The target was glycine cleavage system protein H from the TACK group.

Target sequence: MRDINIDGYVIPKNLLYSENHVWAKARGDVLVLGVTDFLQKMLGTIISVNFPGNDSPIRRGNPLVWLESLKAVVAILSPINCELMEVNERLREKPCIVNIEPYDEGWIAIVKALNQNDLKVFKSAEEYARAILALSRYEQYQVS

Starting binder sequence: NERDEIKEKFEVLLKIAERLLKEHSKDPEFRKMAKRMLKKAKKRFDNGDFTEDDIFLLFLIIMQLAKA

Here is the predicted structure of the unmutated complex.
């Protein structure tokens, strides 16, 4: 499988994507989650990672993690209702791994889907690429 | 000019985000982190240290605040 490259943003074809710029690698009902190359580039250098510390099921739309860069603080929202199995503890000491290897060592969390039907919310790499392209065209069109 | 248009967009979005924060955040941790985001955004705005990419980031937090 090949990666999609849109304006320098890499989108691996073997992953699933949310509209909130979260990638997922699924094996059954267990998913590895991280942030896309697009989002980490928009944030710039990540200087801090804050895991909220919830042990109860995480509802769709609730924060999995807060990422802080020099420019911004953003929540990475869970794309599905899930149980948190693991967080990437390396990010506490080396948050820039998110920038360097967003699709590999920069993974954020491992979760277990509470309902397999929730996996339908994810988009393909091609669908995500079209969404990113639309955002890029909107910015260029709006800046005269 | 182009810079003035970006500045105006940034200012409008910042005001929207501040209003949403006052009206809707019930989760103390979410509110704390959103305040931290808005403080950084305001500092960048005041210093003139912002770009079009910051419009995207501010829009992203607005969507998150509207959900909270």
């Amino acid at each position: 499988m090949r990666d999609i490259n849109i304006d320098g943003y890499v989108i691996p074809k073997n992953l699933l994507y949310s509209e909130n710029h979260v990638w997922a690698k699924a094996r059954g009902d267990v998913l590895v989650l991280g942030v896309t190359d697009f989002l980490q580039k928009m944030l710039g250098t990540i200087i801090s990672v804050n895991f909220p510390g919830n042990d109860s099921p995480i509802r769709r739309g609730n924060p999995l993690v807060w990422l802080e860069s020099l420019k911004a603080v953003v929540a990475i929202l869970s794309p599905i209702n899930c149980e948190l199995m693991e967080v990437n503890e390396r990010l506490r000491e080396k948050p820039c791994i998110v920038n360097i290897e967003p699709y590999d060592e920069g993974w954020i969390a491992i979760v277990k889907a509470l309902n397999q039907n929730d996996l339908k919310v994810f988009k393909s790499a091609e669908e995500y690429a079209r969404a990113i392209l639309a955002l890029s065209r909107y910015e260029q069109y709006q800046v005269s | 000019n182009e810079r003035d248009e970006i500045k105006e967009k940034f200012e409008v979005l910042l005001k929207i985000a501040e209003r949403l924060l006052k009206e809707h955040s019930k989760d103390p941790e979410f509110r704390k982190m959103a305040k931290r985001m808005l403080k950084k955004a305001k500092k960048r705005f005041d210093n003139g240290d912002f770009t079009e990419d910051d419009i995207f980031l501010l829009f992203l937090i607005i969507m998150q605040l509207a959900k909270a």

All structures and effects on binding described here were computed, not measured.

## Mutant 1: Leu60→Phe

Leu60, in the binder's third helix, rested against target Val74. The Leu60→Phe mutant was set against the starting binder, and its predicted binding was inferior. The ring kept Val74 and reached target His21 and Leu39, but contacts elsewhere disappeared, including a hydrogen bond from binder Lys40 to the backbone of target Ser69. The rigid ring may have shifted the binder. The starting sequence remained the working design.

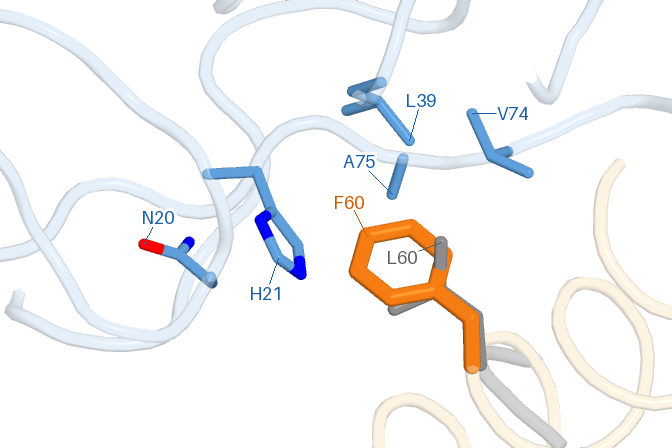
Leu60→Phe, with the old side chain in gray, the new one in orange, and target residues including His21, Leu39 and Val74 in blue. Each close-up shows one of several predicted models, with close polar atoms joined by dashes; a bond that most other predictions lack is treated as absent in the text.

## Mutant 2: Glu2→Met + Arg36→Lys

Binder Glu2, in the first helix, touched target Val143, while Arg36, in the second, formed a salt bridge with target Glu68. There was reason to expect that these replacements made binding stronger. Met2 had no lasting contact, whereas Lys36 kept the bridge and lay against target Glu68 and Val73; binder Phe56 also gained target Leu39. Lysine may have fitted better, though neither replacement was tested alone. Both entered the working design.

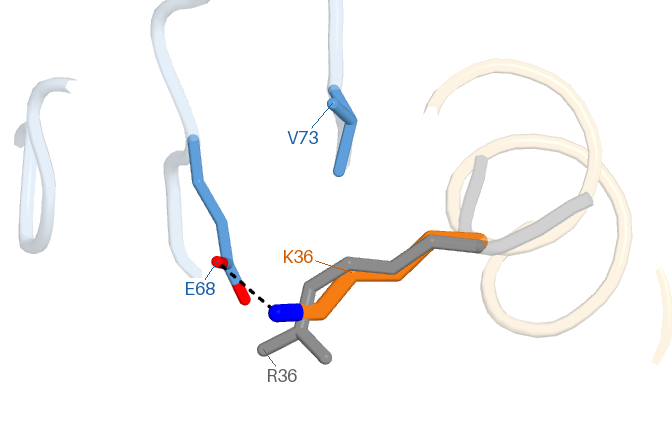
Arg36→Lys beside target Glu68 and Val73.

## Mutant 3: Phe30→Ile

Phe30, in the binder's second helix, lay against target Pro63 and Trp66. Modeling suggested that, upon Phe30→Ile, the binder lost much of its affinity. The mutant could not be placed reliably on the target and was dropped. A flat ring probably suited the proline and tryptophan surfaces better than a branched chain did.

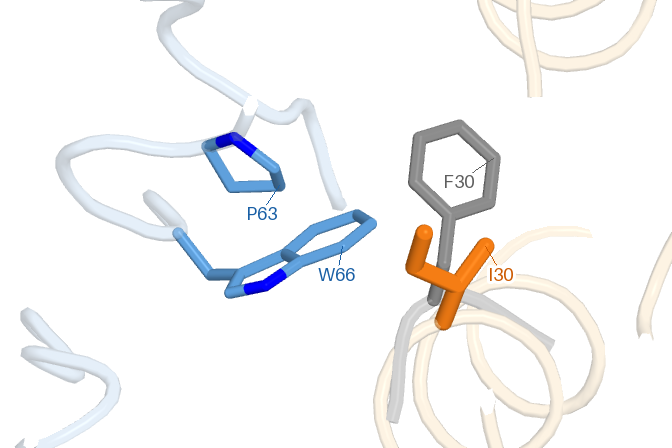
Phe30→Ile beside target Pro63 and Trp66.

## Mutant 4: Phe30→Tyr + Met33→Phe

Binder Phe30 touched target Pro63 and Trp66, and Met33, a turn along the helix, touched target Trp66 and Val73. As a result of these replacements, predicted affinity fell sharply. Both new rings kept those partners, and Phe33 added target Asn50, but binder Lys40 and Leu57 lost target Lys71 and Ala72, respectively. Extra bulk at either position may have disturbed the neighboring fit.

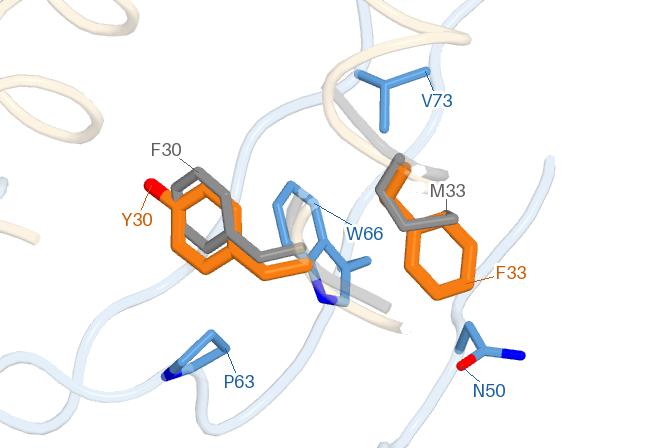
Phe30→Tyr + Met33→Phe with target Asn50, Pro63, Trp66 and Val73.

## Mutant 5: Asn1→Tyr + Gln64→Arg

The binder's terminal Asn1 had no lasting partner; Gln64, in its third helix, touched target Ala75 and Leu77 and hydrogen-bonded to the Ala75 backbone. These replacements were expected to lower affinity greatly. No dependable bound structure emerged. Losing glutamine's backbone bond was a plausible cause, although the tyrosine could not be excluded.

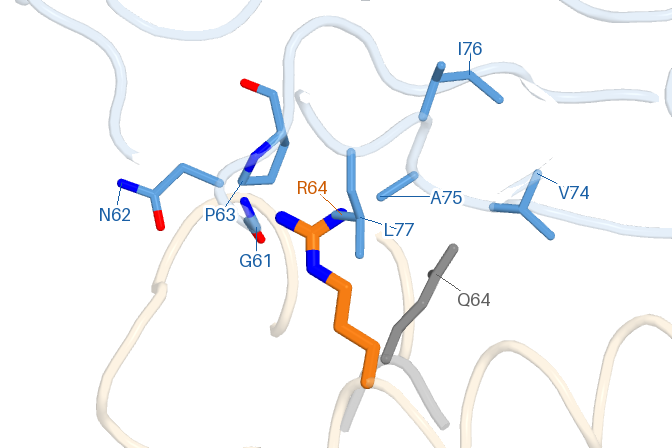
Gln64→Arg, overlaid on the working design's pose, near target Pro63, Ala75 and Leu77.

## Mutant 6: Glu29→Ile + Glu52→Trp

Binder Glu29, in the second helix, touched target Pro52, and Glu52, in the third, touched target Val143. Set against the working design, this mutant was about equal in predicted binding. Ile29 kept its partner, while Trp52 spread across target Glu139, Gln142 and Val143. Covering more of the target's C-terminal end brought no evident benefit, and neither replacement was kept.

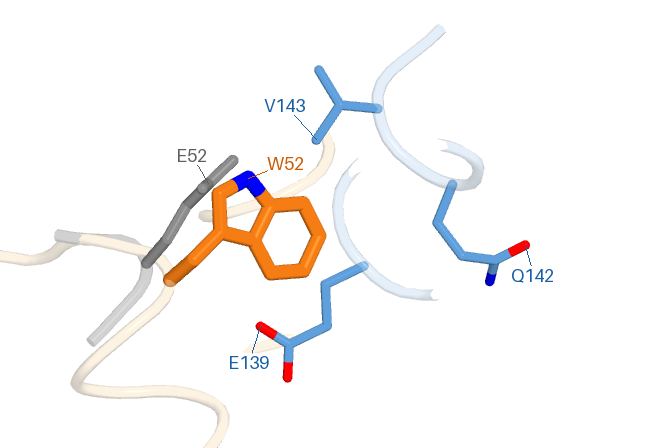
Glu52→Trp with target Glu139, Gln142 and Val143.

## Mutant 7: Glu5→Ile

Glu5, in the binder's first helix, made no persistent contact with the target. There was reason to expect that Glu5→Ile made binding neither stronger nor weaker. Isoleucine found no partner either, suggesting that the position lay outside the interface. Glu5 stayed.

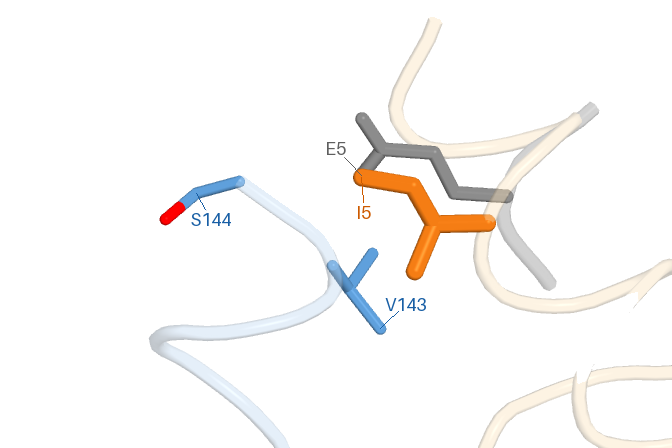
Glu5→Ile with target Val143 and Ser144.

## Mutant 8: Lys40→Glu

Lys40, in the binder's second helix, lay along target Glu68, Lys71, Ala72 and Val73, forming a salt bridge with Glu68 and a hydrogen bond to the target's Ser69 backbone. Modeling suggested that, upon Lys40→Glu, the binder suffered a large loss of affinity. Its placement became uncertain. The reversed charge probably repelled Glu68, and glutamate could not replace lysine as a hydrogen-bond donor.

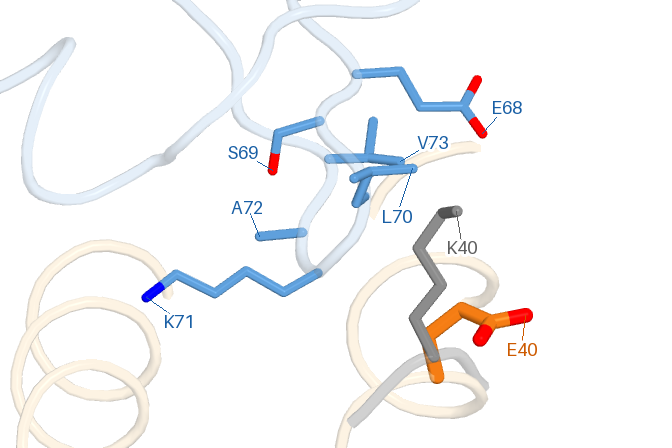
Lys40→Glu beside the target stretch from Glu68 to Val73.

## Mutant 9: Glu29→Arg

Binder Glu29 rested against target Pro52. As a result of Glu29→Arg, predicted affinity was lost. Arginine formed a hydrogen bond to the Pro52 backbone, so the contacts did not explain the decline. A new hydrogen bond alone was no guarantee of improvement.

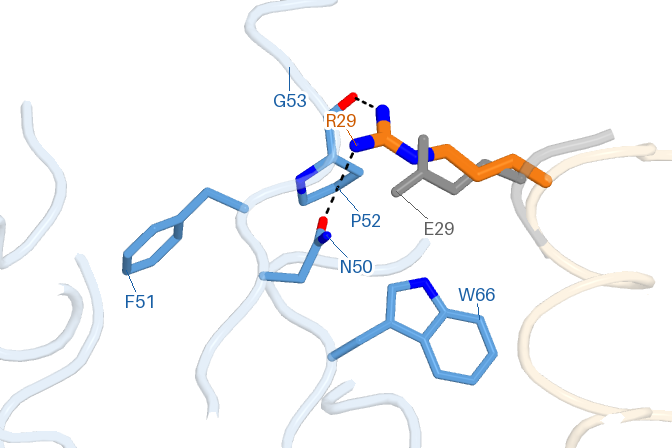
Glu29→Arg near target Asn50, Pro52 and Trp66.

## Mutant 10: Leu57→Glu

Leu57, in the binder's third helix, sat among target Met42, Leu43, Lys71 and Ala72. Leu57→Glu was expected to lower affinity severely. The mutant had no trustworthy bound arrangement. Burying a carboxylate means stripping away its water, a cost this largely nonpolar site probably could not repay.

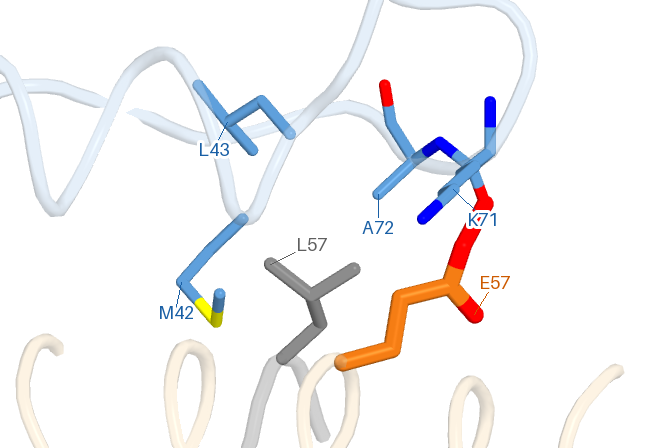
Leu57→Glu among target Met42, Leu43, Lys71 and Ala72.

## Mutant 11: Arg44→Gln + Phe56→Val

Binder Arg44, in the second helix, touched target Lys71; Phe56, in the third, covered target His21, Phe38, Leu39 and Met42. Compared with the working design, the mutant's predicted binding was far inferior. Gln44 only grazed Lys71, which gained a salt bridge with binder Asp54. Val56 reached target Leu135 and Glu139 but lost His21 and Leu39, and binder Lys40 lost its backbone hydrogen bond. Valine may have been too small, though the two effects were not separated.

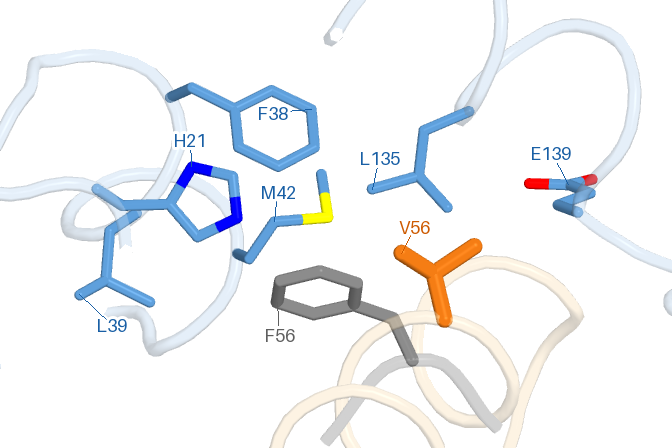
Phe56→Val with target His21, Phe38, Leu39, Met42, Leu135 and Glu139.

## Mutant 12: Phe56→Arg + Gln64→Lys

Binder Phe56 occupied the patch around target Phe38 and Met42, while binder Gln64 met target Ala75 and Leu77. There was reason to expect that these replacements made binding much weaker. The complex could not be modeled with confidence. Placing charge on a mostly nonpolar patch, disrupting the Ala75 backbone bond, or both could have been responsible.

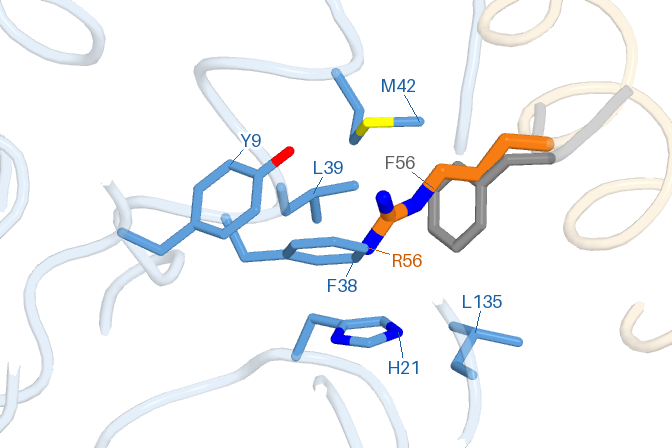
Phe56→Arg, overlaid on the working design's pose, near target His21, Phe38, Leu39 and Met42.

## Mutant 13: Glu5→Val + Phe30→Val

Binder Glu5 lacked a regular partner, whereas Phe30 met target Pro63 and Trp66. Modeling suggested that, with both valines, the binder lost affinity. Val5 remained unengaged, and Val30 merely brushed Trp66. Since position 5 had tolerated isoleucine, the missing ring was the likelier cause. Why this mutant fared less badly than Phe30→Ile was unclear.

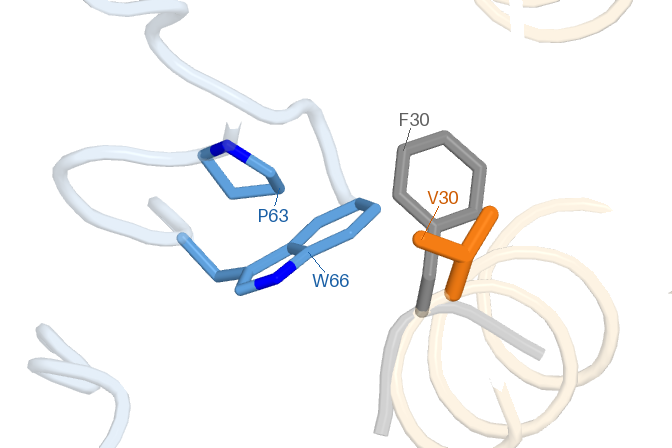
Phe30→Val beside target Pro63 and Trp66.

## Mutant 14: Met37→Ser

Met37, in the binder's second helix, lay against target Ala72 and Val73. As a result of Met37→Ser, predicted affinity was gained. Serine still touched Val73 and now hydrogen-bonded to its backbone. Binder Ile61 gained target Val74, although binder Phe30 and Phe56 lost target Pro63 and Leu39, respectively. The small hydroxyl-bearing side chain probably satisfied an exposed backbone group on the target strand. Ser37 joined Met2 and Lys36 in the working design.

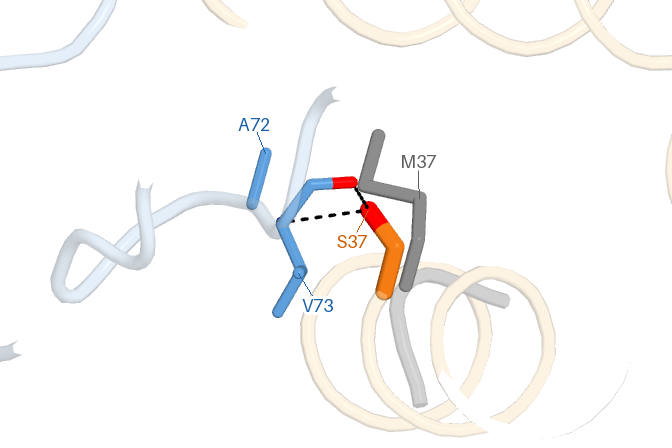
Met37→Ser beside target Ala72 and Val73.

## Mutant 15: Ile61→Asn

Ile61, in the binder's third helix, now touched target Val74. Ile61→Asn was expected to leave affinity essentially intact. Asparagine exchanged that contact for a hydrogen bond to the backbone of target Val73, apparently an even trade. The working design kept isoleucine.

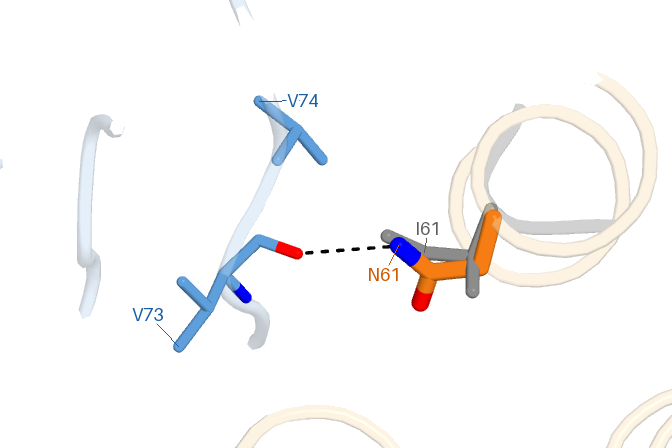
Ile61→Asn beside target Val73 and Val74.

## Mutant 16: Leu60→Met

Binder Leu60 also touched target Val74. The Leu60→Met mutant was set against the working design, and its predicted binding was indistinguishable. Met60 contacted target Leu39 instead, and binder Met2 reached target Val143. A flexible chain may have been easier to accommodate here than the earlier phenylalanine. Leucine was retained.

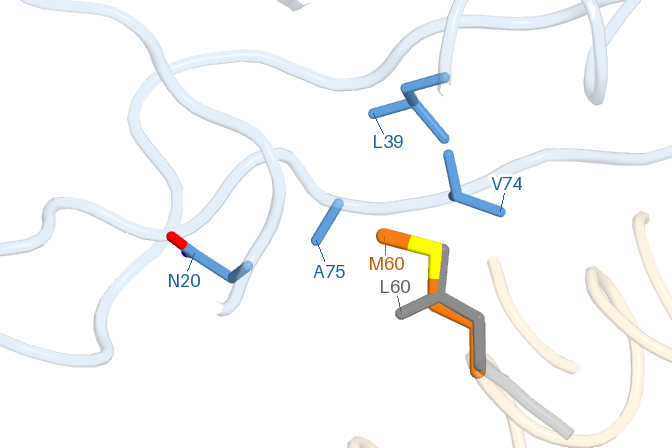
Leu60→Met with target Asn20, Leu39, Val74 and Ala75.

## Mutant 17: Leu57→Met

Binder Leu57 spanned target Met42 and Leu43 on a helix and Lys71 and Ala72 on a loop. There was reason to expect that Leu57→Met made binding far weaker. Methionine kept all but Lys71, and binder Arg44 no longer held its like charge near that lysine. These modest changes hardly explained so large an effect. Taken with Leu57→Glu, the result suggested that leucine's shape mattered as well as its nonpolar character.

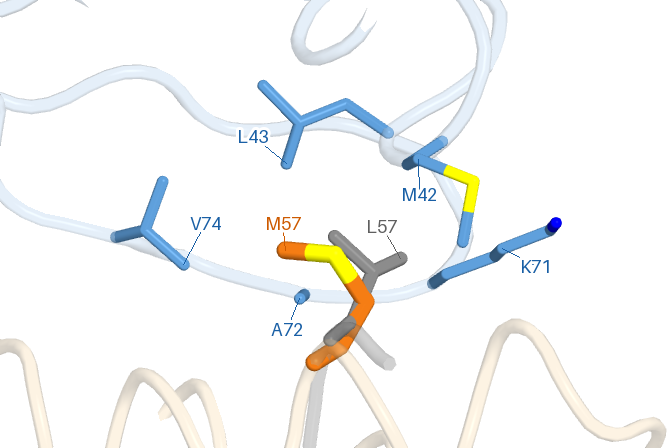
Leu57→Met among target Met42, Leu43, Lys71, Ala72 and Val74.

## Mutant 18: Lys40→Arg + Asp54→Gln

Binder Lys40 engaged the target stretch from Glu68 to Val73, while Asp54, in the binder's third helix, only skimmed target Lys71. Modeling suggested that, upon these replacements, affinity dropped steeply. Arg40 preserved the salt bridge and backbone hydrogen bond but lost target Ala72 and Val73; Gln54 settled against Lys71. Arginine's broad tip may have fitted poorly, although removing the negative charge near Lys71 could also have contributed.

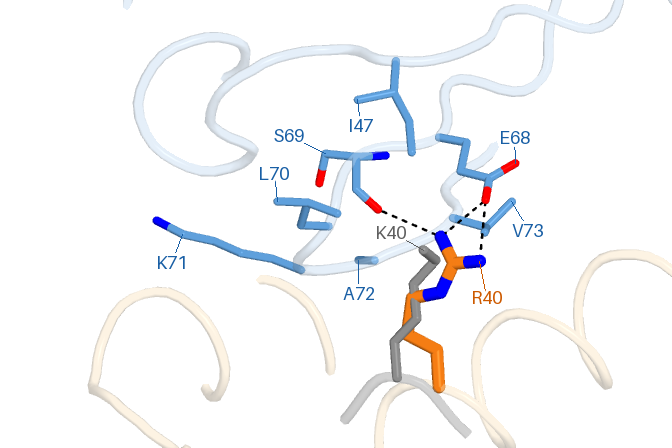
Lys40→Arg with target Ile47 and the stretch from Glu68 to Val73.

## Mutant 19: Phe56→Leu

Binder Phe56 contacted target His21, Phe38 and Met42. As a result of Phe56→Leu, computed affinity was lost. Leucine held only Met42, and binder Leu57 and Ile61 lost target Ala72 and Val74, respectively. This single replacement supported the inference that the patch needed the reach of an aromatic ring.

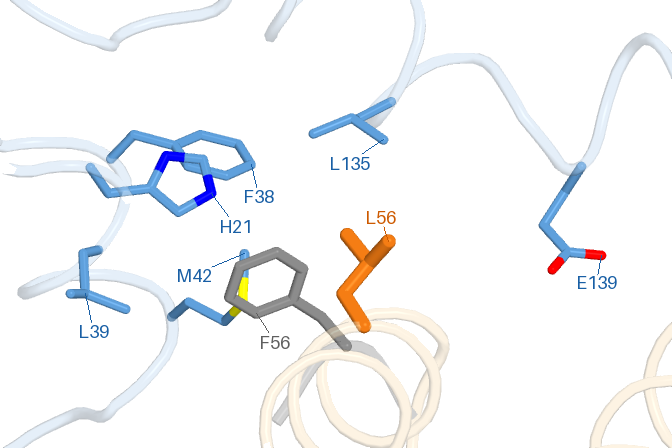
Phe56→Leu near target His21, Phe38, Leu39 and Met42.

## The resulting design

The best design overall carried Glu2→Met + Arg36→Lys + Met37→Ser. Its predicted binding was far better than that of the starting binder, and its interface was modeled with confidence.

Final binder sequence: NMRDEIKEKFEVLLKIAERLLKEHSKDPEFRKMAKKSLKKAKKRFDNGDFTEDDIFLLFLIIMQLAKA

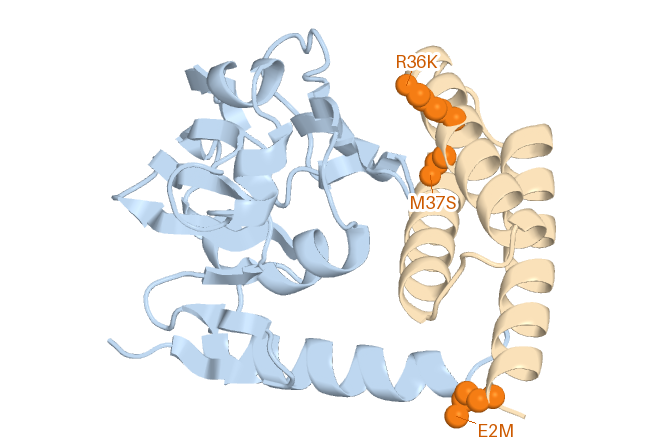
The whole final complex, with the target in pale blue, the binder in pale orange, and the side chains changed from the start as orange spheres.

The predictions favored an interface carried by the binder's second and third helices. On the second, they favored phenylalanine at 30 and methionine at 33 against target Trp66, lysines at 36 and 40 beside target Glu68, and a small hydrogen-bonding serine at 37 facing the backbone of target Val73. The preferences at 33 and 36 rested only on paired replacements.

On the third helix, they favored phenylalanine at 56 against target His21, Phe38 and Met42, and leucine at 57 between the target's helix and loop. Glutamine at 64 appeared to suit the backbone of target Ala75, though it was never replaced alone. There was more latitude at binder position 60, which accepted leucine or methionine, and at 61, which accepted isoleucine or asparagine.

The predictions argued against branched aliphatic residues in place of the binder's rings at 30 and 56, negative charge at 40 or 57, arginine at 29, and phenylalanine at 60. They also disfavored the double mutants that put positive charge at 56 or 64, arginine at 40, or extra bulk at 30 and 33. Even methionine at 57 carried a large predicted cost, suggesting that at the center of this interface a side chain had to match the target in shape as well as chemistry.